The target was a UspA domain-containing protein from unclassified Deltaproteobacteria, possibly represented here by a single domain.

Target sequence: MERGFFQQRETSVTESRLSMNKILVPIQQFSWLSLSASYFAIEFAKRSPTKIQFLIFAETCGEEKGPASSKKKEEPWRRRFDGLIQQAREEKIELELFFSNEKYLEGVSQFARDHNTARIIIALPQVQDTIYDTLIQDVNFLRSQLENQIVIIKPKEERSLEGWKTPESGSPPSTGPGTFLDKKGS

Starting minibinder sequence: KKYKFLKVKIKDKDGDLYIDIYINKADKKLLKLALDFVIDIAKNMGAKVEIEFYDDDGKERLRLRIKN

This is the structural model for those sequences.
């Protein structure tokens, strides 16, 4: 099924897939979006030898001065991210974590160049979400600066943490992230 | 190369989980962020954590050993 999608059209039949395909998952803050991108990267890596590199940024946008206000919103999503890391270890997926205090767009651009990144996985919300315009501008900036393929994940619906964790007996949650590919990378 | 990206590696060895934080040229804010992150992983595993300092030919790192 075409659930969410990266394109592997540039991958020829050549070998060297082991450790050579590197997927970058930038995490500006822990949220349902970065979790969706992380989940997608892990599912992709189950199907082919891929190293996942998570790039975690120390600052959130918005210059929050309060010591913990953005951190409190992130904590539940961070716990789910920790669960994804454990799952990836159990699946023997090669992963690395990087931490940066650079500005987001500069950090993502520099990292992708320095590490010869094959694909960058970014999740976007629905167009009507108030943060969509900011996020799509960031994606467009990265496209202008990088030759790397950017894979866009668009989850079917934004839900609170409860929506993701509300396991109805018999009614499983949505299977994962979105149906949309990066328009340039298709 | 500058310390724009602090690296953390996670690997299994002999039934134990090892988490290496490469601290060369790391600034204090990044080190704290990485330590907080890694310590939370260890706590979620409910295991005892040993922390050791290594200097492997100039590659300084902190290693958290998480025992099953």
């Amino acid at each position: 099924m075409e659930r969410g999608f990266f394109q592997q059209r540039e991958t020829s039949v050549t070998e060297s897939r082991l450790s050579m395909n590197k997927i970058l998952v930038p995490i500006q803050q822990f949220s349902w979006l970065s979790l969706s991108a992380s989940y997608f990267a892990i599912e992709f890596a189950k199907r082919s030898p891929t190293k996942i590199q998570f790039l975690i940024f120390a600052e959130t946008c918005g210059e929050e001065k309060g010591p913990a206000s953005s951190k409190k919103k992130e904590e539940p999503w961070r716990r789910r991210f920790d669960g994804l890391i454990q799952q990836a270890r159990e699946e023997k997926i090669e992963l690395e974590l990087f931490f940066s205090n650079e500005k987001y767009l500069e950090g993502v651009s520099q990292f992708a160049r320095d590490h010869n990144t094959a694909r960058i996985i970014i999740a976007l919300p629905q167009v009507q979400d108030t943060i969509y315009d900011t996020l799509i501008q960031d994606v467009n900036f990265l496209r202008s600066q990088l030759e790397n393929q950017i894979v866009i994940i668009k989850p079917k619906e934004e839900r609170s943490l409860e929506g993701w964790k509300t396991p109805e007996s018999g009614s499983p949650p949505s299977t994962g992230p979105g149906t949309f590919l990066d328009k340039k990378g298709s | 190369k500058k310390y724009k990206f602090l690296k953390v590696k996670i690997k299994d060895k002999d039934g134990d989980l090892y988490i290496d934080i490469y601290i060369n040229k790391a600034d204090k804010k990044l080190l704290k962020l990485a330590l907080d992150f890694v310590i939370d992983i260890a706590k979620n595993m409910g295991a005892k954590v040993e922390i050791e300092f290594y200097d492997d030919d100039g590659k300084e790192r902190l290693r958290l050993r998480i025992k099953n």

The structures and binding effects described here, however plausible, were computed rather than measured.

## Candidate 1: Phe37Ile/Gly46Lys

The starting design served as the first template. Its Phe37, in the first helix, lay against target Phe30, Ile56, Arg78, Phe81, Leu97 and Phe99 and made a backbone hydrogen bond to Arg78. Binder Gly46, in a loop, had no lasting contact.

Phe37Ile/Gly46Lys was predicted to be harmless, but offered no gain and was not kept. Ile37 touched target Phe30, Cys61, Arg78 and Phe99, binder Leu33 also reached Cys61, and Lys46 found no steady partner. A smaller hydrophobic side chain apparently could serve in this largely nonpolar patch.

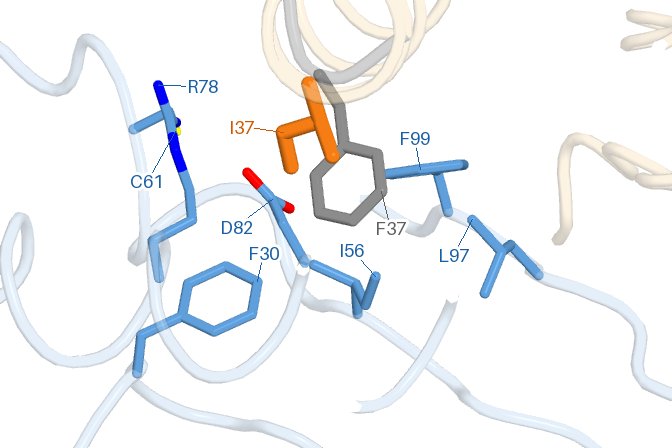
Phe37Ile, with the old side chain in gray, the new one in orange, and target residues including Phe30, Cys61, Arg78 and Phe99 in blue. Dashes in these pictures mark polar contacts in a single prediction; some don't hold up in repeat predictions, and the text doesn't count them.

## Candidate 2: Lys4Asn/Leu6Trp

Binder Lys4, in the opening loop, made a backbone hydrogen bond to target Ser100 and touched Glu102. Leu6, in the binder's first strand, paired backbone to backbone with target Phe99 and also rested against it.

Predicted binding was much weaker after Lys4Asn/Leu6Trp, and the template stayed. The binder could not be placed reliably. Tryptophan may have been too bulky to let the strands pair, although the two changes were not separated.

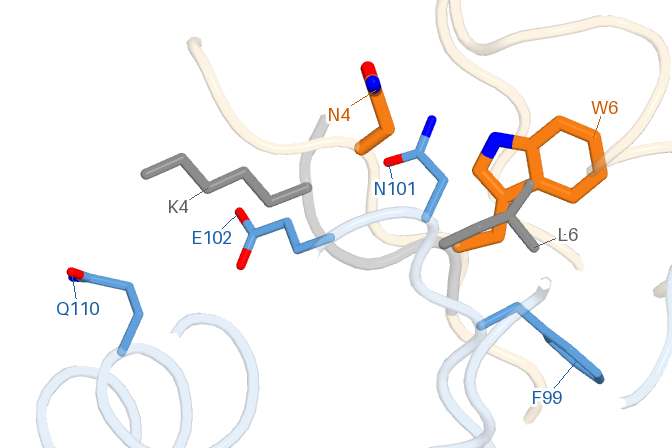
Lys4Asn/Leu6Trp beside target Phe99, Asn101, Glu102 and Gln110.

## Candidate 3: Leu33His

Leu33His put a polar ring in the binder's first helix, where leucine had touched target Ala58 and Phe99.

The candidate came out level in the prediction and was not adopted. His33 kept both contacts, which suggested that this position could accept a different shape and some polarity.

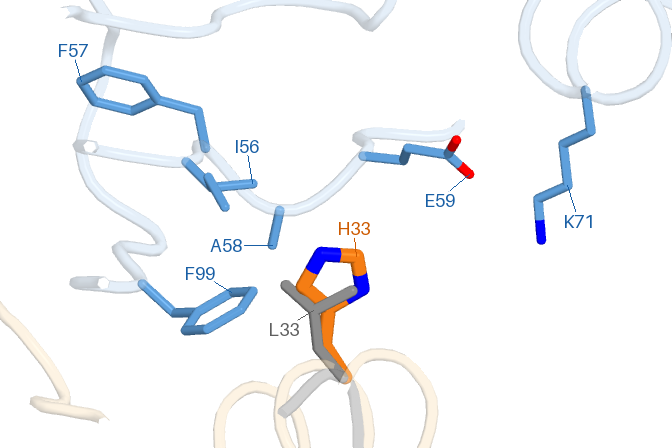
Leu33His among target Ile56, Phe57, Ala58 and Phe99.

## Candidate 4: Ala34Phe/Asp40Glu

Both changes enlarged residues of the binder's first helix. Ala34 sat against target Phe99, and Asp40 formed a salt bridge with target Arg78.

The pair was expected to hurt badly and was dropped. No dependable bound arrangement emerged. Glutamate preserves the negative charge, so the likelier culprit was a phenyl ring forced into the space of a methyl group, though neither change was tested alone.

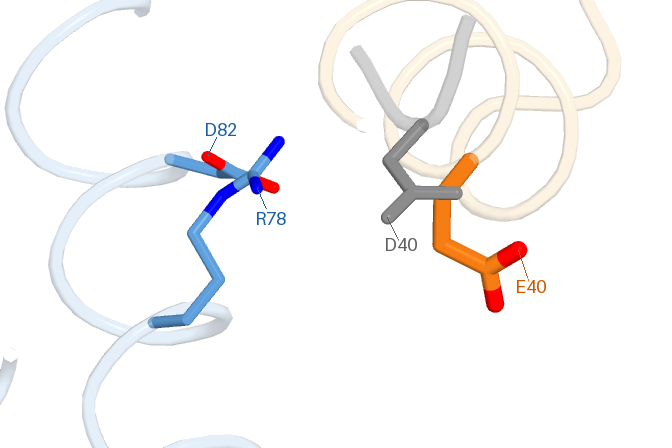
Asp40Glu near target Arg78 and Asp82, with the candidate laid onto the template's pose.

## Candidate 5: Val8Ile/Ala34Tyr

Val8, in the binder's first strand, shared a backbone hydrogen bond with target Leu97 and touched both Leu97 and Phe99. It became isoleucine, while binder Ala34, another neighbor of Phe99, became tyrosine.

This was a far poorer predicted binder, with no trustworthy placement, and the template stood. Two candidates with a large ring at position 34 had now fared alike. That pointed to crowding against target Phe99, to which the extra carbon of Ile8 could have added.

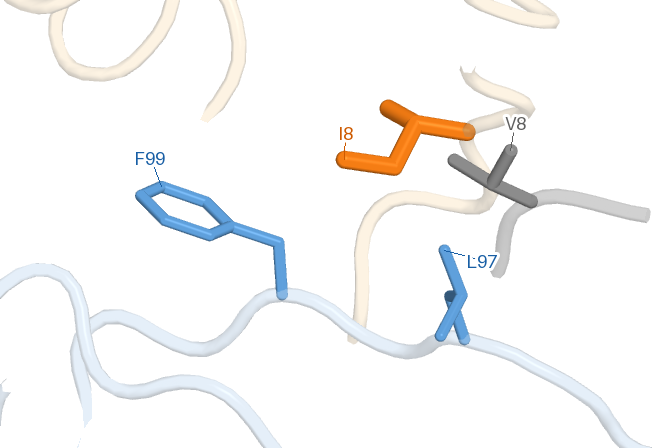
Val8Ile next to target Leu97 and Phe99.

## Candidate 6: Phe37Gln

Phe37Gln placed an amide where the binder's helix had presented a ring to target Phe30, Ile56, Phe81 and their neighbors.

The change was predicted to be harmful and was not kept. Its contacts were uncertain. Since isoleucine had been tolerated, polarity seemed a better explanation than loss of the ring: a buried amide gives up hydrogen bonds to water that nonpolar neighbors cannot replace.

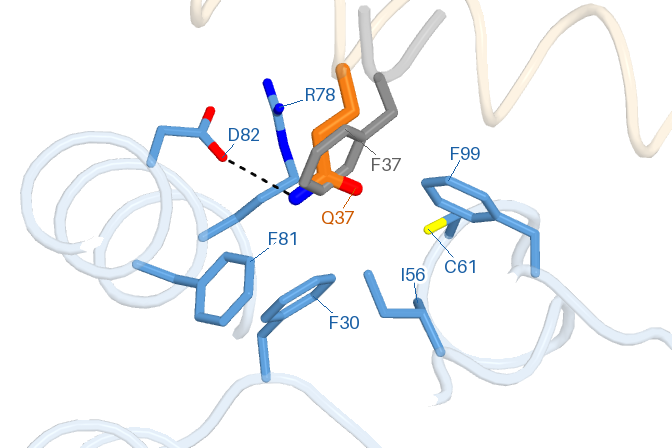
Phe37Gln with target Phe30, Ile56, Arg78, Phe81 and Phe99.

## Candidate 7: Leu30His

Leu30, early in the binder's first helix, lay over target Phe99, Ser100 and Asn101. Histidine took its place.

Leu30His came out far behind in the prediction and was discarded. With no reliable complex to inspect, the cause could only be inferred. Position 30 seemed to depend on leucine's nonpolar surface or shape much more than position 33, where the same swap had been harmless.

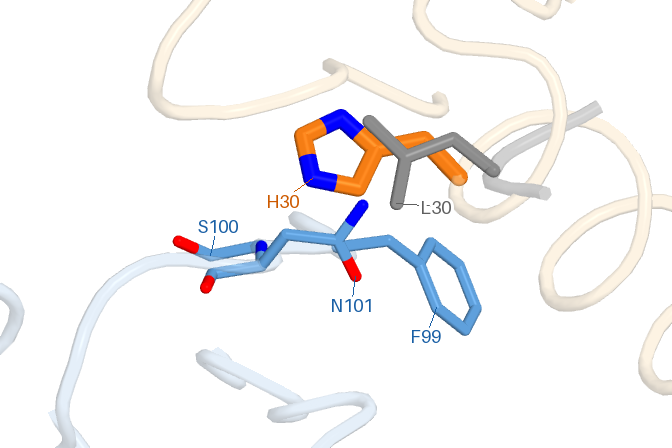
Leu30His alongside target Phe99, Ser100 and Asn101.

## Candidate 8: Asp12Glu/Phe37Thr

Asp12, in the binder's first strand, formed a salt bridge with target Arg89. It was lengthened to glutamate, and threonine replaced binder Phe37 at the target's hydrophobic patch.

Predicted binding was weaker, so the template remained. The binding geometry was unresolved. Small, polar threonine probably covered the patch poorly, in keeping with the glutamine result, but an altered salt bridge may also have mattered.

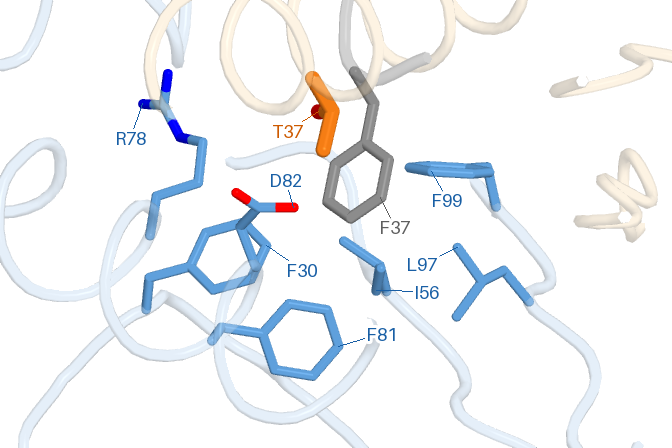
Phe37Thr facing target Phe30, Ile56, Phe81, Leu97 and Phe99.

## Candidate 9: Asp12Trp/Phe37Tyr

Here the binder's acidic partner for target Arg89 became tryptophan, and binder Phe37, amid the target's nonpolar side chains, acquired a hydroxyl group.

Asp12Trp/Phe37Tyr was a poorer predicted binder and was set aside. Its position on the target was uncertain. Losing the charge pair, adding bulk or burying a hydroxyl could each have been responsible.

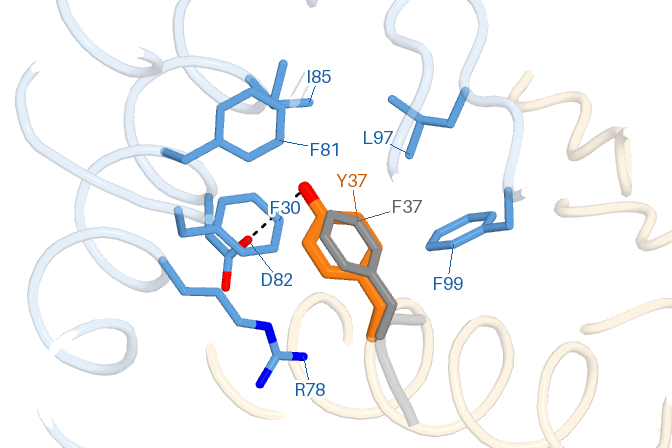
Phe37Tyr near target Phe30, Phe81, Asp82 and Ile85.

## Candidate 10: Met45Glu

Met45, at the end of the binder's first helix, only grazed target Gln86. Met45Glu introduced a negative charge there.

The change was predicted to be helpful, and this candidate became the template. Glu45 formed a salt bridge with target Arg89, while binder Leu30 lost contact with target Asn101 and binder Phe37 with target Leu97. Turning a nearly idle side chain into a charge partner probably outweighed those losses.

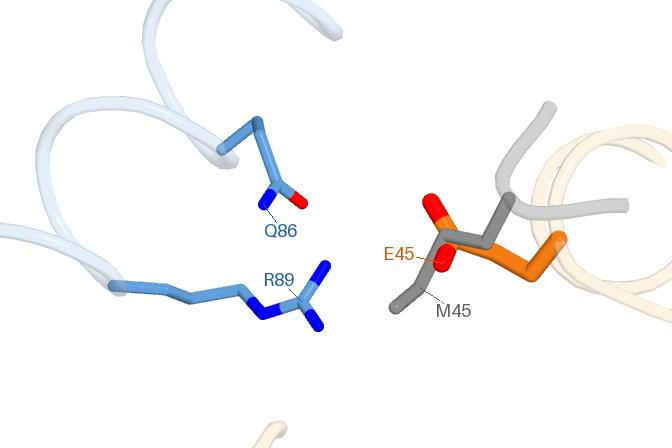
Met45Glu beside target Gln86 and Arg89.

## Candidate 11: Leu6Ala/Asp12Asn

On the template carrying Glu45, two residues of the binder's first strand changed. Leu6, which paired with and leaned on target Phe99, was shortened, and Asp12, bridged to target Arg89, was made neutral.

Leu6Ala/Asp12Asn was predicted to be very harmful and was not retained. No convincing complex was obtained. Alanine can still make backbone hydrogen bonds, so the cost may have come from its smaller surface, its lower preference for strands, or the missing charge at position 12.

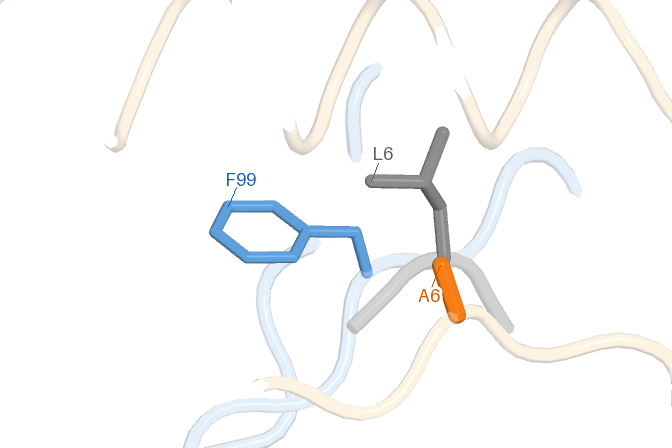
Leu6Ala opposite target Phe99.

## Candidate 12: Leu17Ala/Leu30Met

Leu17, in the binder's second strand, rested on target Arg89, and binder Leu30 touched target Phe99 and Ser100. They became alanine and methionine, respectively.

The candidate came out behind in the prediction, leaving the template unchanged. Ala17 scarcely reached Arg89. Met30 kept leucine's contacts and added target Asn101, and binder Phe37 regained target Leu97. Lost support for the arginine was a possible cause, as was the greater flexibility of methionine.

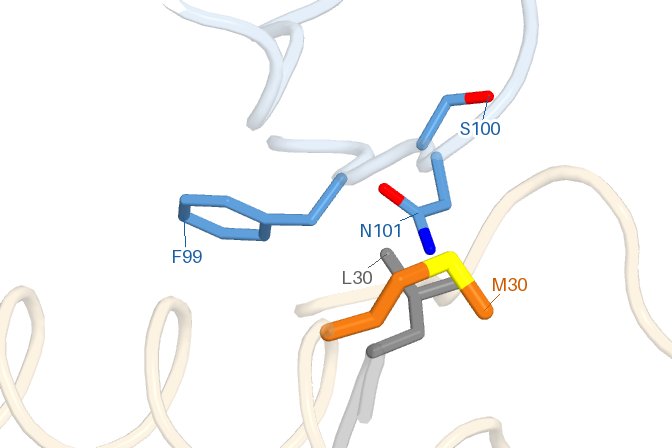
Leu30Met over target Phe99, Ser100 and Asn101.

## Candidate 13: Ile10Phe/Phe37Leu

Ile10Phe added a ring to the binder's first strand, where isoleucine touched target Leu97. Phe37Leu removed the ring that met target Phe30, Ile56, Arg78, Phe81 and Phe99.

Predicted binding was about the same, and the pair was not adopted. Phe10 spread across target Ile85, Arg89, Leu95 and Leu97, whereas Leu37 held only Phe81 and Phe99. Among other shifts, binder Val8 stopped packing against target Leu97, and binder Asp40 came close to the like charge of target Asp82. Gains and losses may have cancelled.

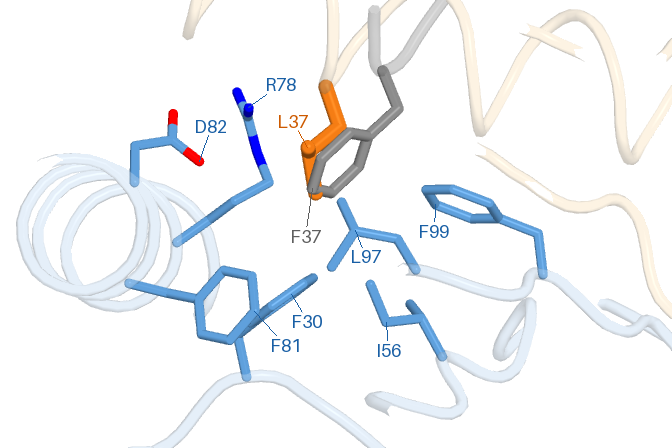
Phe37Leu among target Phe30, Ile56, Phe81 and Phe99.

## Candidate 14: Val8Pro/Glu45Lys

Proline replaced binder Val8, the backbone partner of target Leu97. Lysine replaced binder Glu45, which bridged to target Arg89.

Val8Pro/Glu45Lys was expected to hurt greatly and was rejected. The binder had no well-defined placement, and chemistry made both changes suspect. Proline lacks the backbone NH used in strand pairing, and lysine would set a positive charge beside the arginine.

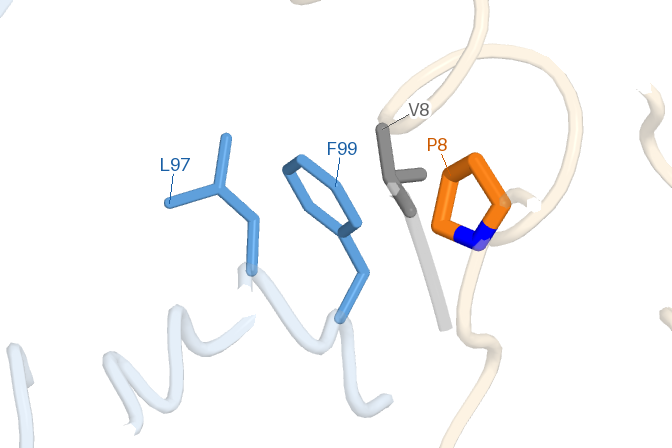
Val8Pro with target Leu97 and Phe99.

## Candidate 15: Asp27Thr/Phe37Gln

Asp27, in the loop before the binder's first helix, hydrogen-bonded to target Asn101. Its change to threonine was combined with glutamine in place of binder Phe37 at the hydrophobic patch.

The result was a much poorer predicted binder and was not carried forward. Its contacts could not be assigned reliably. Phe37Gln alone had cost less, suggesting that Asp27 also contributed, although that comparison involved an earlier template.

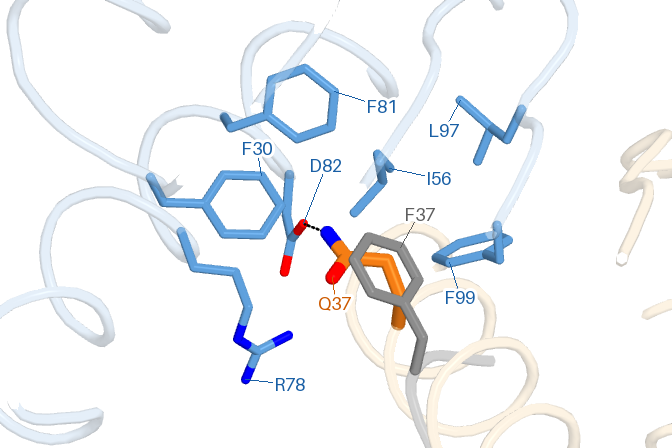
Phe37Gln shown against target Phe30, Ile56, Phe81, Leu97 and Phe99.

## Candidate 16: Lys2Met/Lys7Leu

Two binder lysines became nonpolar. Lys2, in the opening loop, had no regular target partner. Lys7, in the first strand, lay against target Glu96 and Phe98 and formed a salt bridge with Glu96.

Lys2Met/Lys7Leu came out ahead in the prediction and became the template. Leu7 gave up the salt bridge but still touched both residues, while Met2 made no steady contact. Leucine may have suited the ring of Phe98 better, and exposed salt bridges often contribute little. The contacts alone did not explain the gain, however, and neither change was isolated.

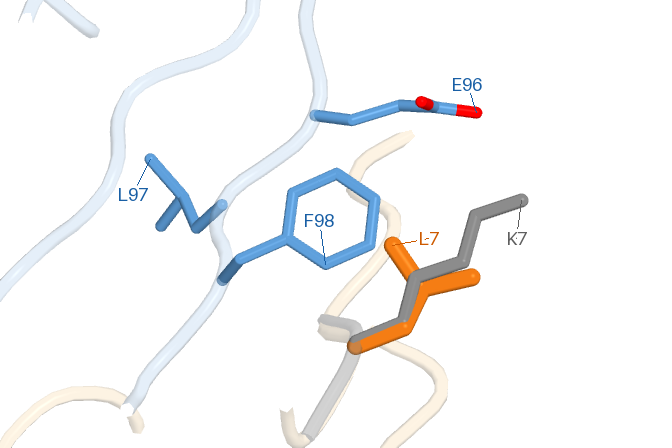
Lys7Leu across from target Glu96, Leu97 and Phe98.

## Candidate 17: Tyr3Arg/Ile10Phe

The template now held Met2, Leu7 and Glu45. Its loop residue Tyr3 had no persistent contact, and its Ile10 touched target Arg89 and Leu97.

Predicted binding was stronger with Tyr3Arg/Ile10Phe, and both changes were kept. Phe10 retained those contacts and added target Ile85 and Leu95, while Arg3 had no steady partner. The ring probably filled the space between the target's helix and strand more fully, this time with binder Phe37 still present. An indirect contribution from Arg3 remained possible.

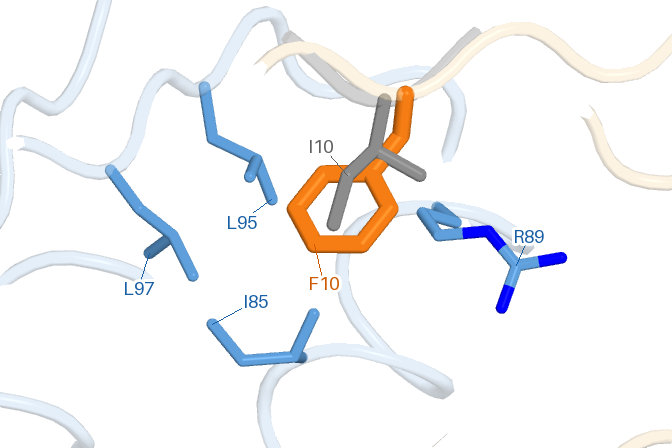
Ile10Phe amid target Ile85, Arg89, Leu95 and Leu97.

## Candidate 18: Leu33Phe

In the updated template, Leu33 of the binder's first helix touched target Ala58 and Cys61. Leu33Phe enlarged it while keeping it nonpolar.

The change was expected to help and was adopted. Phe33 held both contacts and also reached target Phe99. Elsewhere, binder Glu45 gained contact with target Gln86, and binder Asp40 lost its salt bridge to target Arg78. Histidine had brought no gain here on the starting design, so the benefit likely came from a larger, more hydrophobic ring.

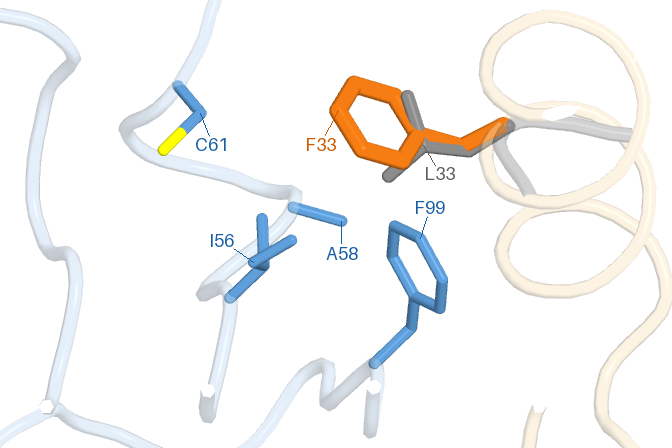
Leu33Phe beside target Ile56, Ala58, Cys61 and Phe99.

## What the predictions favor

Candidate 18 was the best design overall and a far better predicted binder than the start. It carried Lys2Met/Tyr3Arg/Lys7Leu/Ile10Phe/Leu33Phe/Met45Glu, and its interface was modelled with confidence.

Final sequence: KMRKFLLVKFKDKDGDLYIDIYINKADKKLLKFALDFVIDIAKNEGAKVEIEFYDDDGKERLRLRIKN

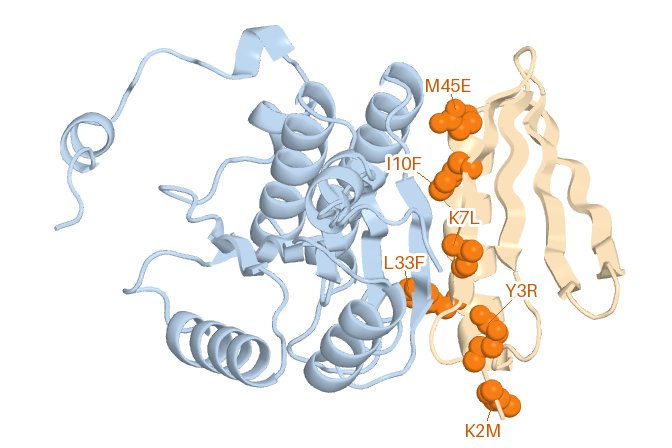
The whole final complex, with the target in pale blue, the binder in pale orange and the side chains that differ from the start as orange spheres.

The predictions favor a binder that pairs a strand with the target, joining the backbones of binder Leu6 and Val8 to target Phe99 and Leu97. Nonpolar side chains flank that pairing: binder Phe5, never varied, against target Leu55 and Phe111, Leu7 against target Phe98, and Phe10 against target Ile85 and Leu95.

On the binder's helix, they favor surrounding target Phe99 with leucine at 30, phenylalanine at 33, a small residue at 34 and a hydrophobic one at 37. Phenylalanine made the broadest contact at 37, though isoleucine and leucine were tolerated alongside other changes. Around this core, they favor Glu45 near target Arg89, with binder Asp12 and Leu17 retained beside that arginine and binder Asp27 beside target Asn101.

They argue against polar side chains at binder position 37 and histidine at 30. Less certainly, because these came in paired changes, they also disfavor large rings at 34, much larger or smaller residues at 6, proline at 8 and a positive charge at 45.